Mutating a minibinder against a phage XacN1 receiver domain protein

The target is the cyclic-phosphate processing Receiver domain-containing protein from Xanthomonas phage XacN1.

Target sequence: MSRRLYVDDLRPCPEGWDVARNFHQAIVMLDSGEYDEVSLDHDIASFYGNKEMTGWDVLQYIIMRKLEGATVPAVVRVHSANPVGIVKMQQDIDKYF

Starting binder: RRASGRLRAEYLAMSPAEQVRYREDRLDAAEAIPDPEDRALAFYQLLVRLVVLFGAPPSAEERERAERQVDRMPDSEDSRAKRRAYRDFARALQ

Predicted starting complex, target first:
Amino acid sequence: MSRRLYVDDLRPCPEGWDVARNFHQAIVMLDSGEYDEVSLDHDIASFYGNKEMTGWDVLQYIIMRKLEGATVPAVVRVHSANPVGIVKMQQDIDKYF
Amino acid sequence: RRASGRLRAEYLAMSPAEQVRYREDRLDAAEAIPDPEDRALAFYQLLVRLVVLFGAPPSAEERERAERQVDRMPDSEDSRAKRRAYRDFARALQ
Repeated sequence: MSRRLYVDDLRPCPEGWDVARNFHQAIVMLDSGEYDEVSLDHDIASFYGNKEMTGWDVLQYIIMRKLEGATVPAVVRVHSANPVGIVKMQQDIDKYF
Repeated sequence: RRASGRLRAEYLAMSPAEQVRYREDRLDAAEAIPDPEDRALAFYQLLVRLVVLFGAPPSAEERERAERQVDRMPDSEDSRAKRRAYRDFARALQ
């Protein structure tokens, strides 16, 4: 079954997608191993203490799981309006996916 | 079924001694990764896994071990941003 995860703190989730509204929720949902596609915003209003956690950090989690041989989404996309964040994230997506 | 993504449930079902062995085994496996960028990513993500997924703060030794691997990353424009992100997260755990 094809499941899609949308990671975004505010935007309406597209029809047929599950949504994670912060970094913690994204990691917990991705731990299920059930998503075939994920779309990441960069700025997701998430913090650990004073350290901001972004869609880039979610991407690094997915990459690590892939390197460990776990099941990860085969399709990873970025839907952010943050142009610097897009470039950095897309570079890693191109390298590992 | 695809490979289980239930690391949280597996870890929380372990005894305290088993949890210590799990963490040591994962850190040792990460250290064996030949590529220094992939190795640093593995250490960084083990800290994230402990804190975010398991709710179990890493020890000072585990944090220091991860910081050493970050310090060993190549000095490149791309690696510089990653090094900063990894180091900042490790320090926020203190």

All structures and binding effects here came from computed models of the complex, not from measurements.

The first trial was R2->L, in the binder's N-terminal loop, where the arginine only grazed target T71. With leucine swapped in, the design ended up a stronger predicted binder and became the parent sequence. L2 just brushed target G69 and T71, so the contacts offered no clear explanation.

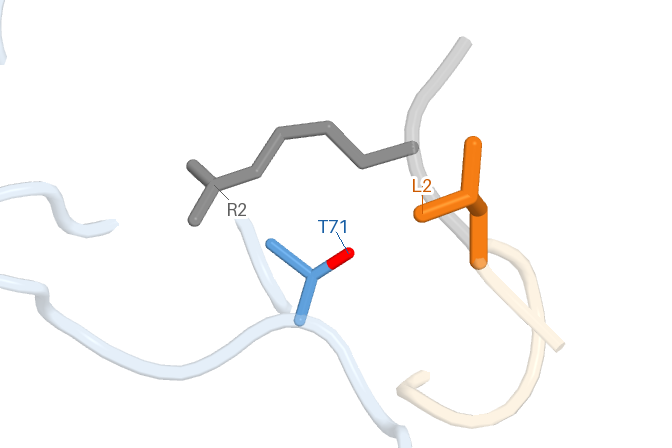
R2->L near target T71, with the old binder overlaid on the new pose, the old side chain gray, the new one orange and target residues blue. Here and below, any dashes link polar atoms that lie close in one sampled model; the text counts only contacts that most of the models share.

Trial 2 made V51->I in binder helix 3, where valine rested against target Y48. The mutation was expected to weaken binding, so the parent stayed. Isoleucine still met Y48, but neighboring binder V52 lost its packing with target I27. The extra carbon may have nudged the helix out of a close fit.

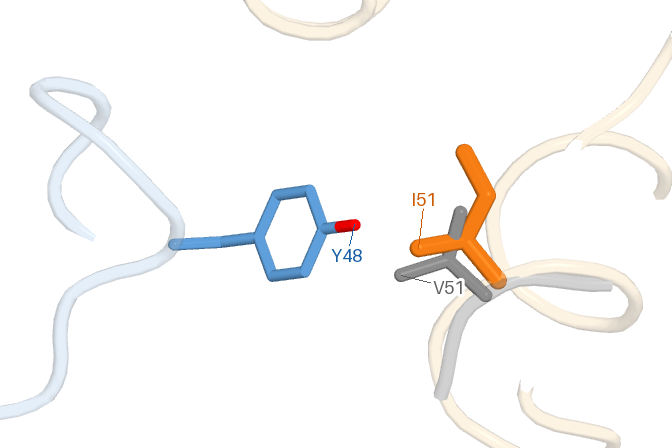
V51->I beside target Y48.

Trial 3 tried L53->V on the same helix, replacing a leucine that lay against target I27, V28 and D31. In the model, this left the binder far less sticky toward the target. Valine only skimmed I27, D31 and Y61 on the target. Being shorter and branched close to the backbone, it probably could not reach the surface that leucine covered.

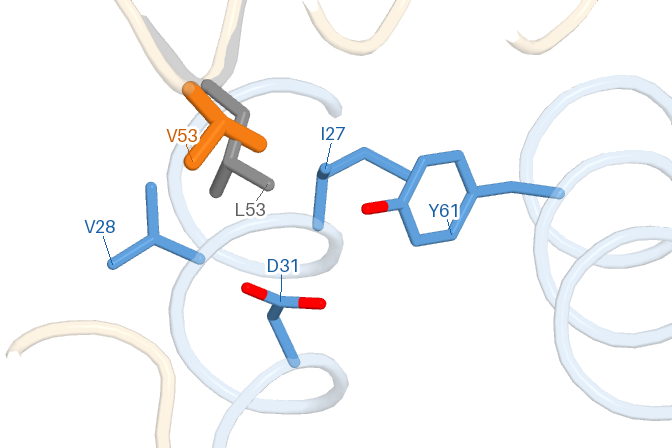
L53->V with target I27, V28, D31 and Y61.

Trial 4 was A42->R, at a helix 3 alanine touching target M64. Swapping in arginine gave a weaker predicted binder. R42 still lay against M64 but found no salt bridge, and binder A85 lost contact with target W56. A long, charged side chain was probably a poor match for this greasy spot.

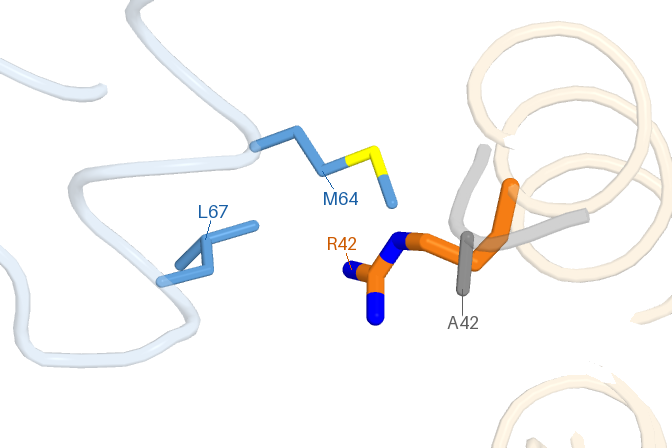
A42->R next to target M64 and L67.

Trial 5 combined G5->A and Y44->F. The loop glycine had lightly touched target D31, S32 and R65, while the helix 3 tyrosine hydrogen-bonded to target D57. The pair was expected to weaken binding severely, and no reliable bound arrangement emerged. Phenylalanine lacks the hydroxyl for that bond, and alanine restricts a backbone more than glycine does, so either could have been responsible.

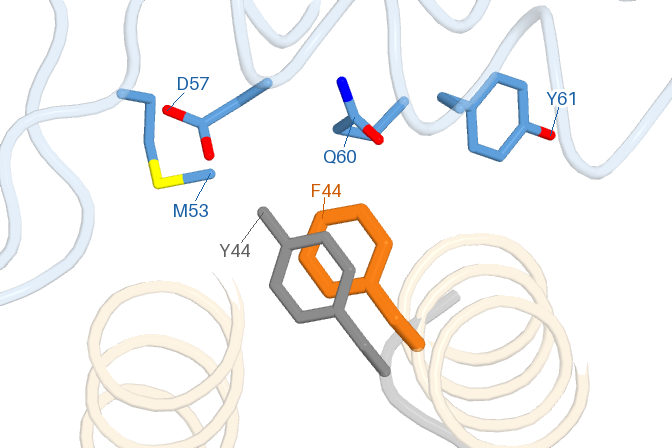
Y44->F with target M53, D57, Q60 and Y61.

Trial 6 paired G5->Y, at the same loop glycine, with Q45->H, where the helix 3 glutamine lay across target Q60, Y61 and M64. Together they made the modelled binder much less sticky. Y5 barely reached target D31 and S32, and H45 traded Q60 for target R65. A rigid ring may have fitted badly at either position.

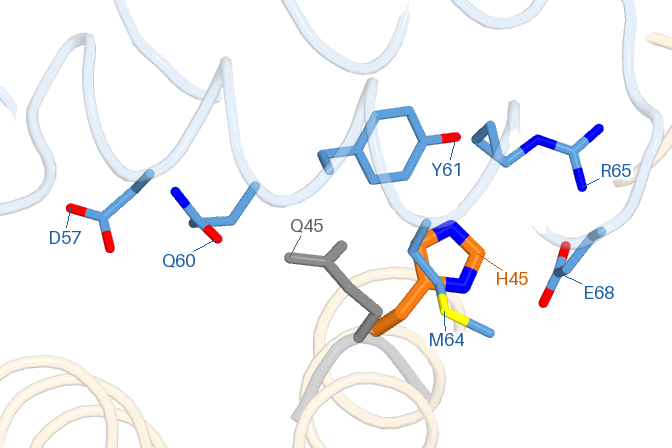
Q45->H among target D57, Q60, Y61, M64, R65 and E68.

Trial 7 made A42->V and A81->E. A42 touched target M64, whereas A81, in helix 5, had no lasting target contact. With both swapped in, the design came out a stronger predicted binder and took over as the parent sequence. V42 reached target L67 as well as M64, while E81 only brushed target K88. Binder R49 gained a hydrogen bond to target Y61, although binder Y44 lost its bond to target D57. A compact hydrophobic group plausibly suited the M64/L67 patch better than alanine or arginine, but valine was not tested alone.

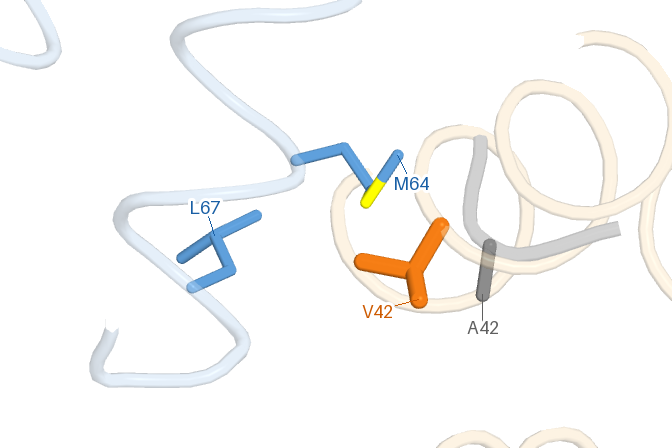
A42->V against target M64 and L67.

Trial 8 was E37->W, at a helix 3 glutamate that formed a salt bridge with target K95. It was expected to weaken binding sharply. Tryptophan hardly touched the lysine, and binder D38 next door lost its packing on target Y96. The likely cost was giving up a charge pair for a bulky ring with little to rest on.

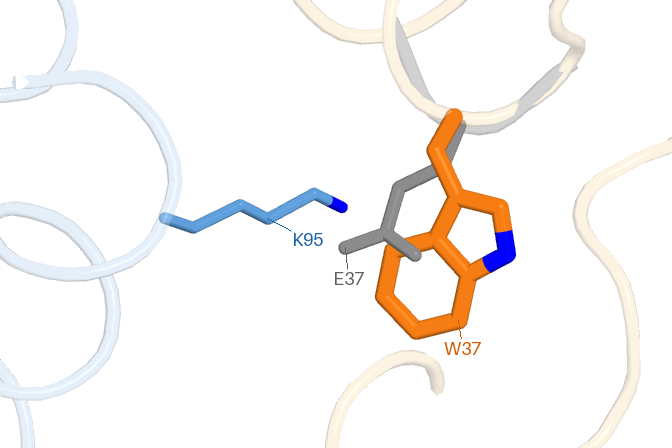
E37->W near target K95.

Trial 9 tried D88->H in helix 5, where aspartate leaned on target K51. The modelled binder was about as sticky as before, and the parent was kept. Histidine leaned on K51 too, suggesting that this contact did not depend on a negative charge.

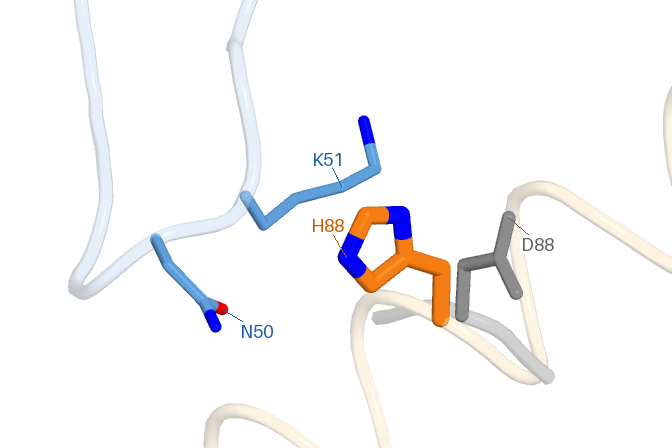
D88->H beside target N50 and K51.

Trial 10 combined L53->F and A92->T. In the parent, L53 sat on target I27 and V28, and A92 in helix 5 grazed target Y48 and K51. Swapping in the pair produced a weaker predicted binder. T92 kept the same faint contacts, but F53 left V28 and settled on target H24, I27 and Y61, while binder V52 lost H24. The ring may have displaced its neighbor, though a contribution from threonine could not be excluded.

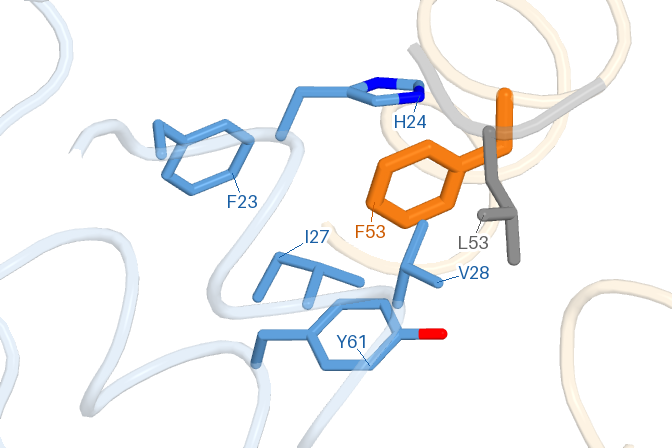
L53->F with target F23, H24, I27, V28 and Y61.

Trial 11 made R26->L and L93->A. The helix 2 arginine had a salt bridge to target E68, and the leucine near the C-terminus rested on target Y48. The pair was expected to leave binding about as it was, and was not carried forward. Both new residues barely reached the old partners. Either those contacts mattered little, or gains elsewhere, including backbone hydrogen bonds from binder G5 and R8 to target S32 and D31, made up for them.

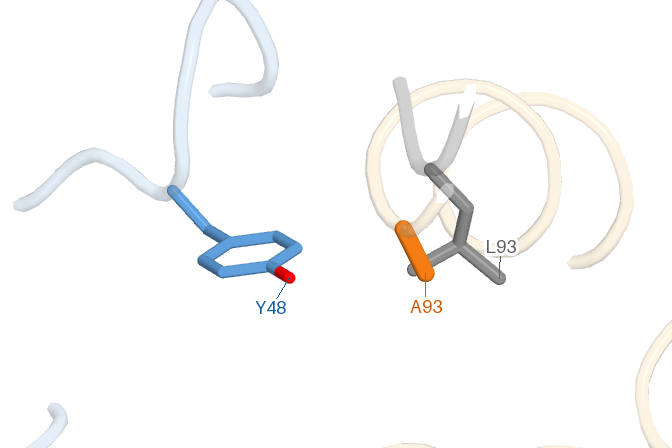
L93->A near target Y48.

Trial 12 paired L7->H with V48->M. L7, in helix 1, lay against target D31 and hydrogen-bonded to it through the backbone, while V48 in helix 3 sat on target F23. In the model, the binder became less sticky. H7 only skimmed target D31 and E68. M48 kept F23 and added target M53, but binder V52 lost F23. Methionine may have crowded its neighbor, or the loosened helix 1 contact may have been the cost.

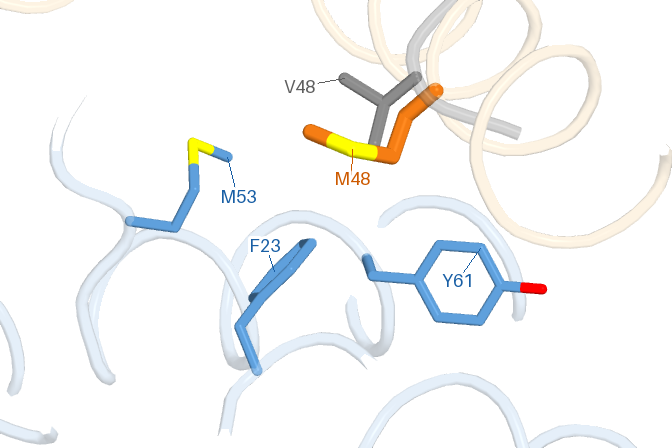
V48->M with target F23, M53 and Y61.

Trial 13 was R26->I with Q45->N, changing the arginine paired with target E68 and the glutamine spanning target Q60, Y61 and M64. With these swapped in, the predicted binder ended up far weaker. I26 made no lasting contact. N45 stayed on Y61 and M64 and hydrogen-bonded to the Q60 backbone, but binder E37 lost its salt bridge to target K95. Since trial 11 had tolerated losing R26, suspicion fell on asparagine, a poor helix former, though it was not isolated.

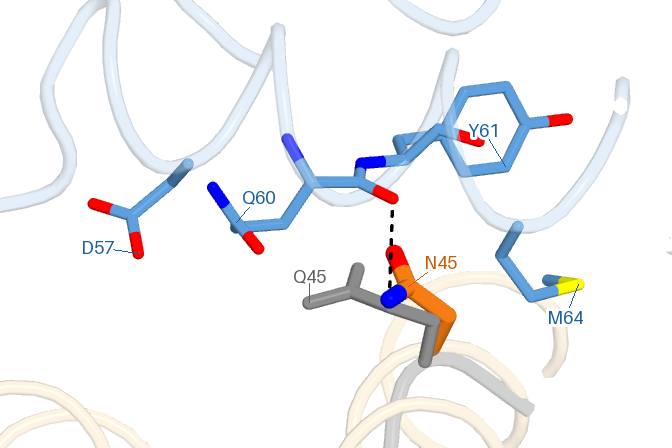
Q45->N among target D57, Q60, Y61 and M64.

Trial 14 combined D38->Q and A85->G. The helix 3 aspartate touched target L67 and Y96 and hydrogen-bonded to the latter, and the helix 5 alanine sat on target W56. These mutations were expected to weaken binding greatly. Q38 retained only L67, while G85 lost W56 and barely reached target K51. Both tyrosine and tryptophan thus lost a partner, and glycine may also have loosened the helix.

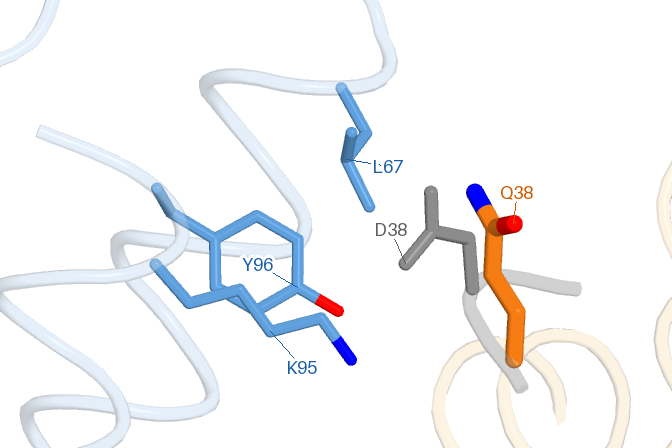
D38->Q with target L67, K95 and Y96.

Trial 15 made D38->W, at that same aspartate, along with K82->I. The helix 5 lysine lay along target W56 and formed a salt bridge with target D92, though it also sat close to the like-charged target K95. The pair rendered the modelled binder far less sticky. It shifted on the target, W38 held only L67, and I82 had no stable contact. Removing two polar anchors together probably let it slide.

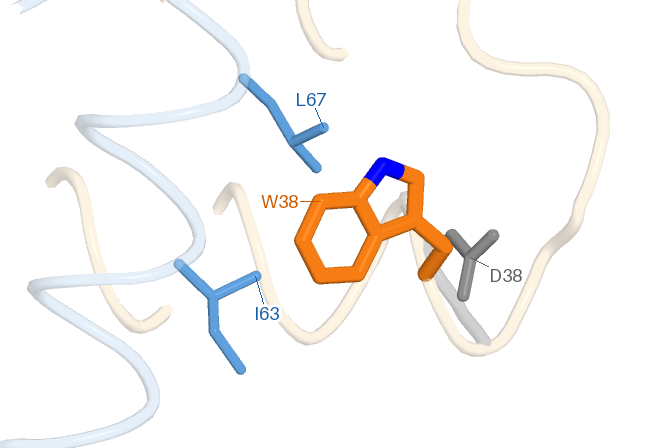
D38->W near target I63 and L67, with the old binder overlaid on the new pose.

Trial 16 tried L7->I, at the helix 1 leucine that contacted target D31 by both packing and a backbone hydrogen bond. With isoleucine swapped in, the design was predicted to bind much like the parent, which stayed. I7 kept the packing without the hydrogen bond, suggesting that this bond was dispensable.

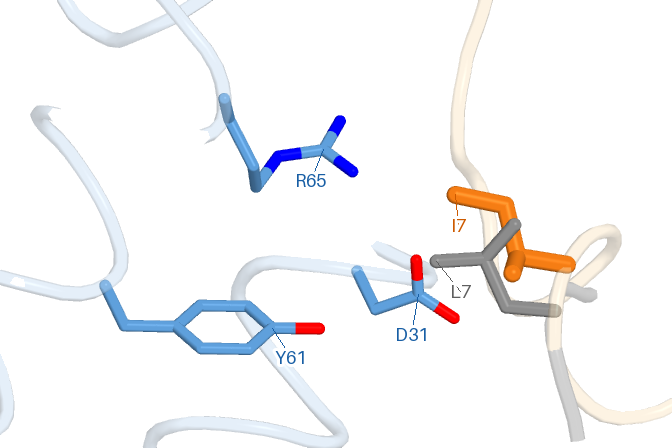
L7->I with target D31, Y61 and R65.

Trial 17 was E81->S, at the glutamate that brushed target K88. It was expected to leave binding essentially unchanged, so glutamate was retained. Serine brushed K88 as well. The charge apparently added little, which pointed to V42 as the likelier source of the gain in trial 7.

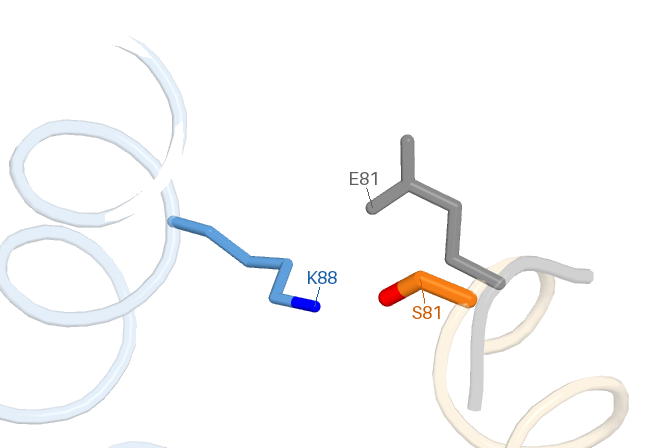
E81->S near target K88.

Trial 18 made Q45->A, again replacing the glutamine across target Q60, Y61 and M64. Alanine rendered the modelled binder stickier, and this became the parent sequence. A45 still touched Y61 and M64. Binder L41 and Y44 now packed against Q60, and Y44 regained its hydrogen bond to target D57. A small, helix-friendly residue probably let helix 3 settle closer, which would also fit the poor results of the pairs containing histidine or asparagine here.

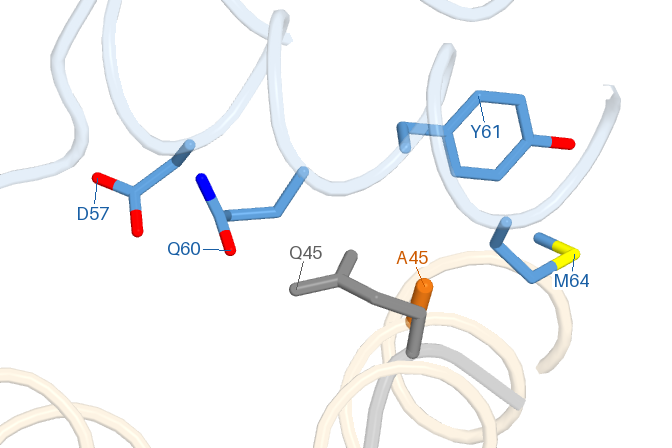
Q45->A among target D57, Q60, Y61 and M64.

Trial 19 combined D38->E and L53->W. D38 engaged target L67 and Y96, and L53 now lay on target V28 and D31. Swapping in both gave a far weaker predicted binder. Each new residue kept its predecessor's contacts, including the hydrogen bond to Y96, but binder E37 lost its salt bridge to target K95 and binder R49 came off target M64. The larger side chains may have disturbed the seating of helix 3, with neither clearly to blame.

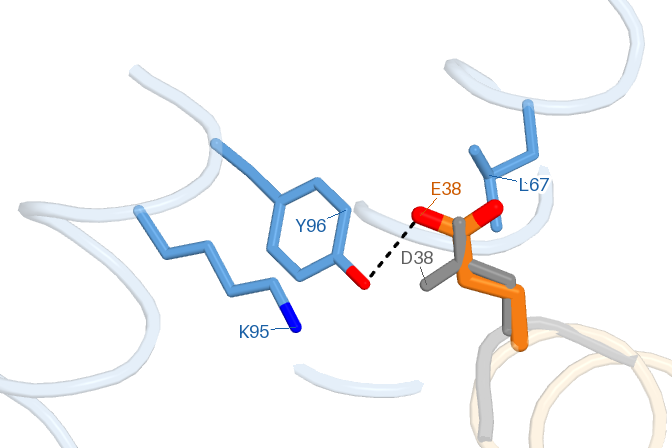
D38->E with target L67, K95 and Y96.

The best design was therefore the one from trial 18, carrying R2->L, A42->V, Q45->A and A81->E. It was predicted to bind far better than the starting binder, with a confidently modelled interface.

Final binder: RLASGRLRAEYLAMSPAEQVRYREDRLDAAEAIPDPEDRALVFYALLVRLVVLFGAPPSAEERERAERQVDRMPDSEDSREKRRAYRDFARALQ

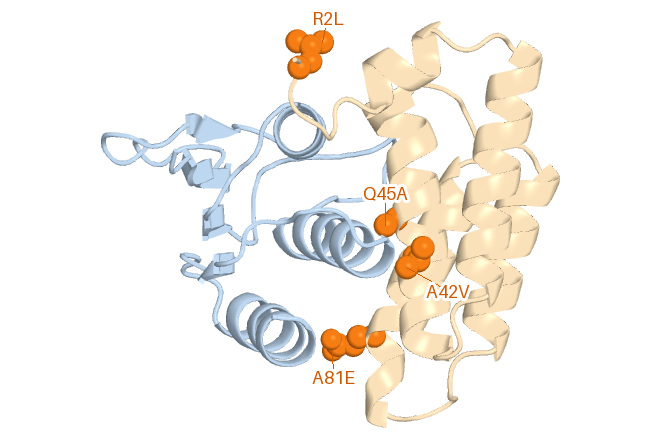
The final complex, with the target pale blue, the binder pale orange and side chains that differ from the start as orange spheres.

Overall, the predictions favored a closely seated helix 3 with modest nonpolar side chains. On the binder, that meant valine at 42 for target M64 and L67, alanine at 45 for target Y61 and M64, valines at 48 and 52 for target F23 and I27, valine at 51 for target Y48, and leucine at 53 for target V28 and D31. Helix 5 added a second surface, with binder K82, A85 and Y86 on target W56, and binder F89 on target Y48, K51 and M53.

Around that core, the favored design kept salt bridges from binder E37 to target K95, binder R49 to target E68 and binder K82 to target D92, plus hydrogen bonds from binder D38 to target Y96 and binder Y44 to target D57. Of these, only E37 was tested alone. Binder positions 26, 81, 88 and 93 looked more forgiving, and position 7 accepted isoleucine.

The predictions argued against tryptophan at 37, arginine at 42, isoleucine at 51 and valine at 53. On the weaker evidence of paired mutations, they also discouraged aromatic rings at 53, histidine or asparagine at 45, and replacing binder G5 or D38.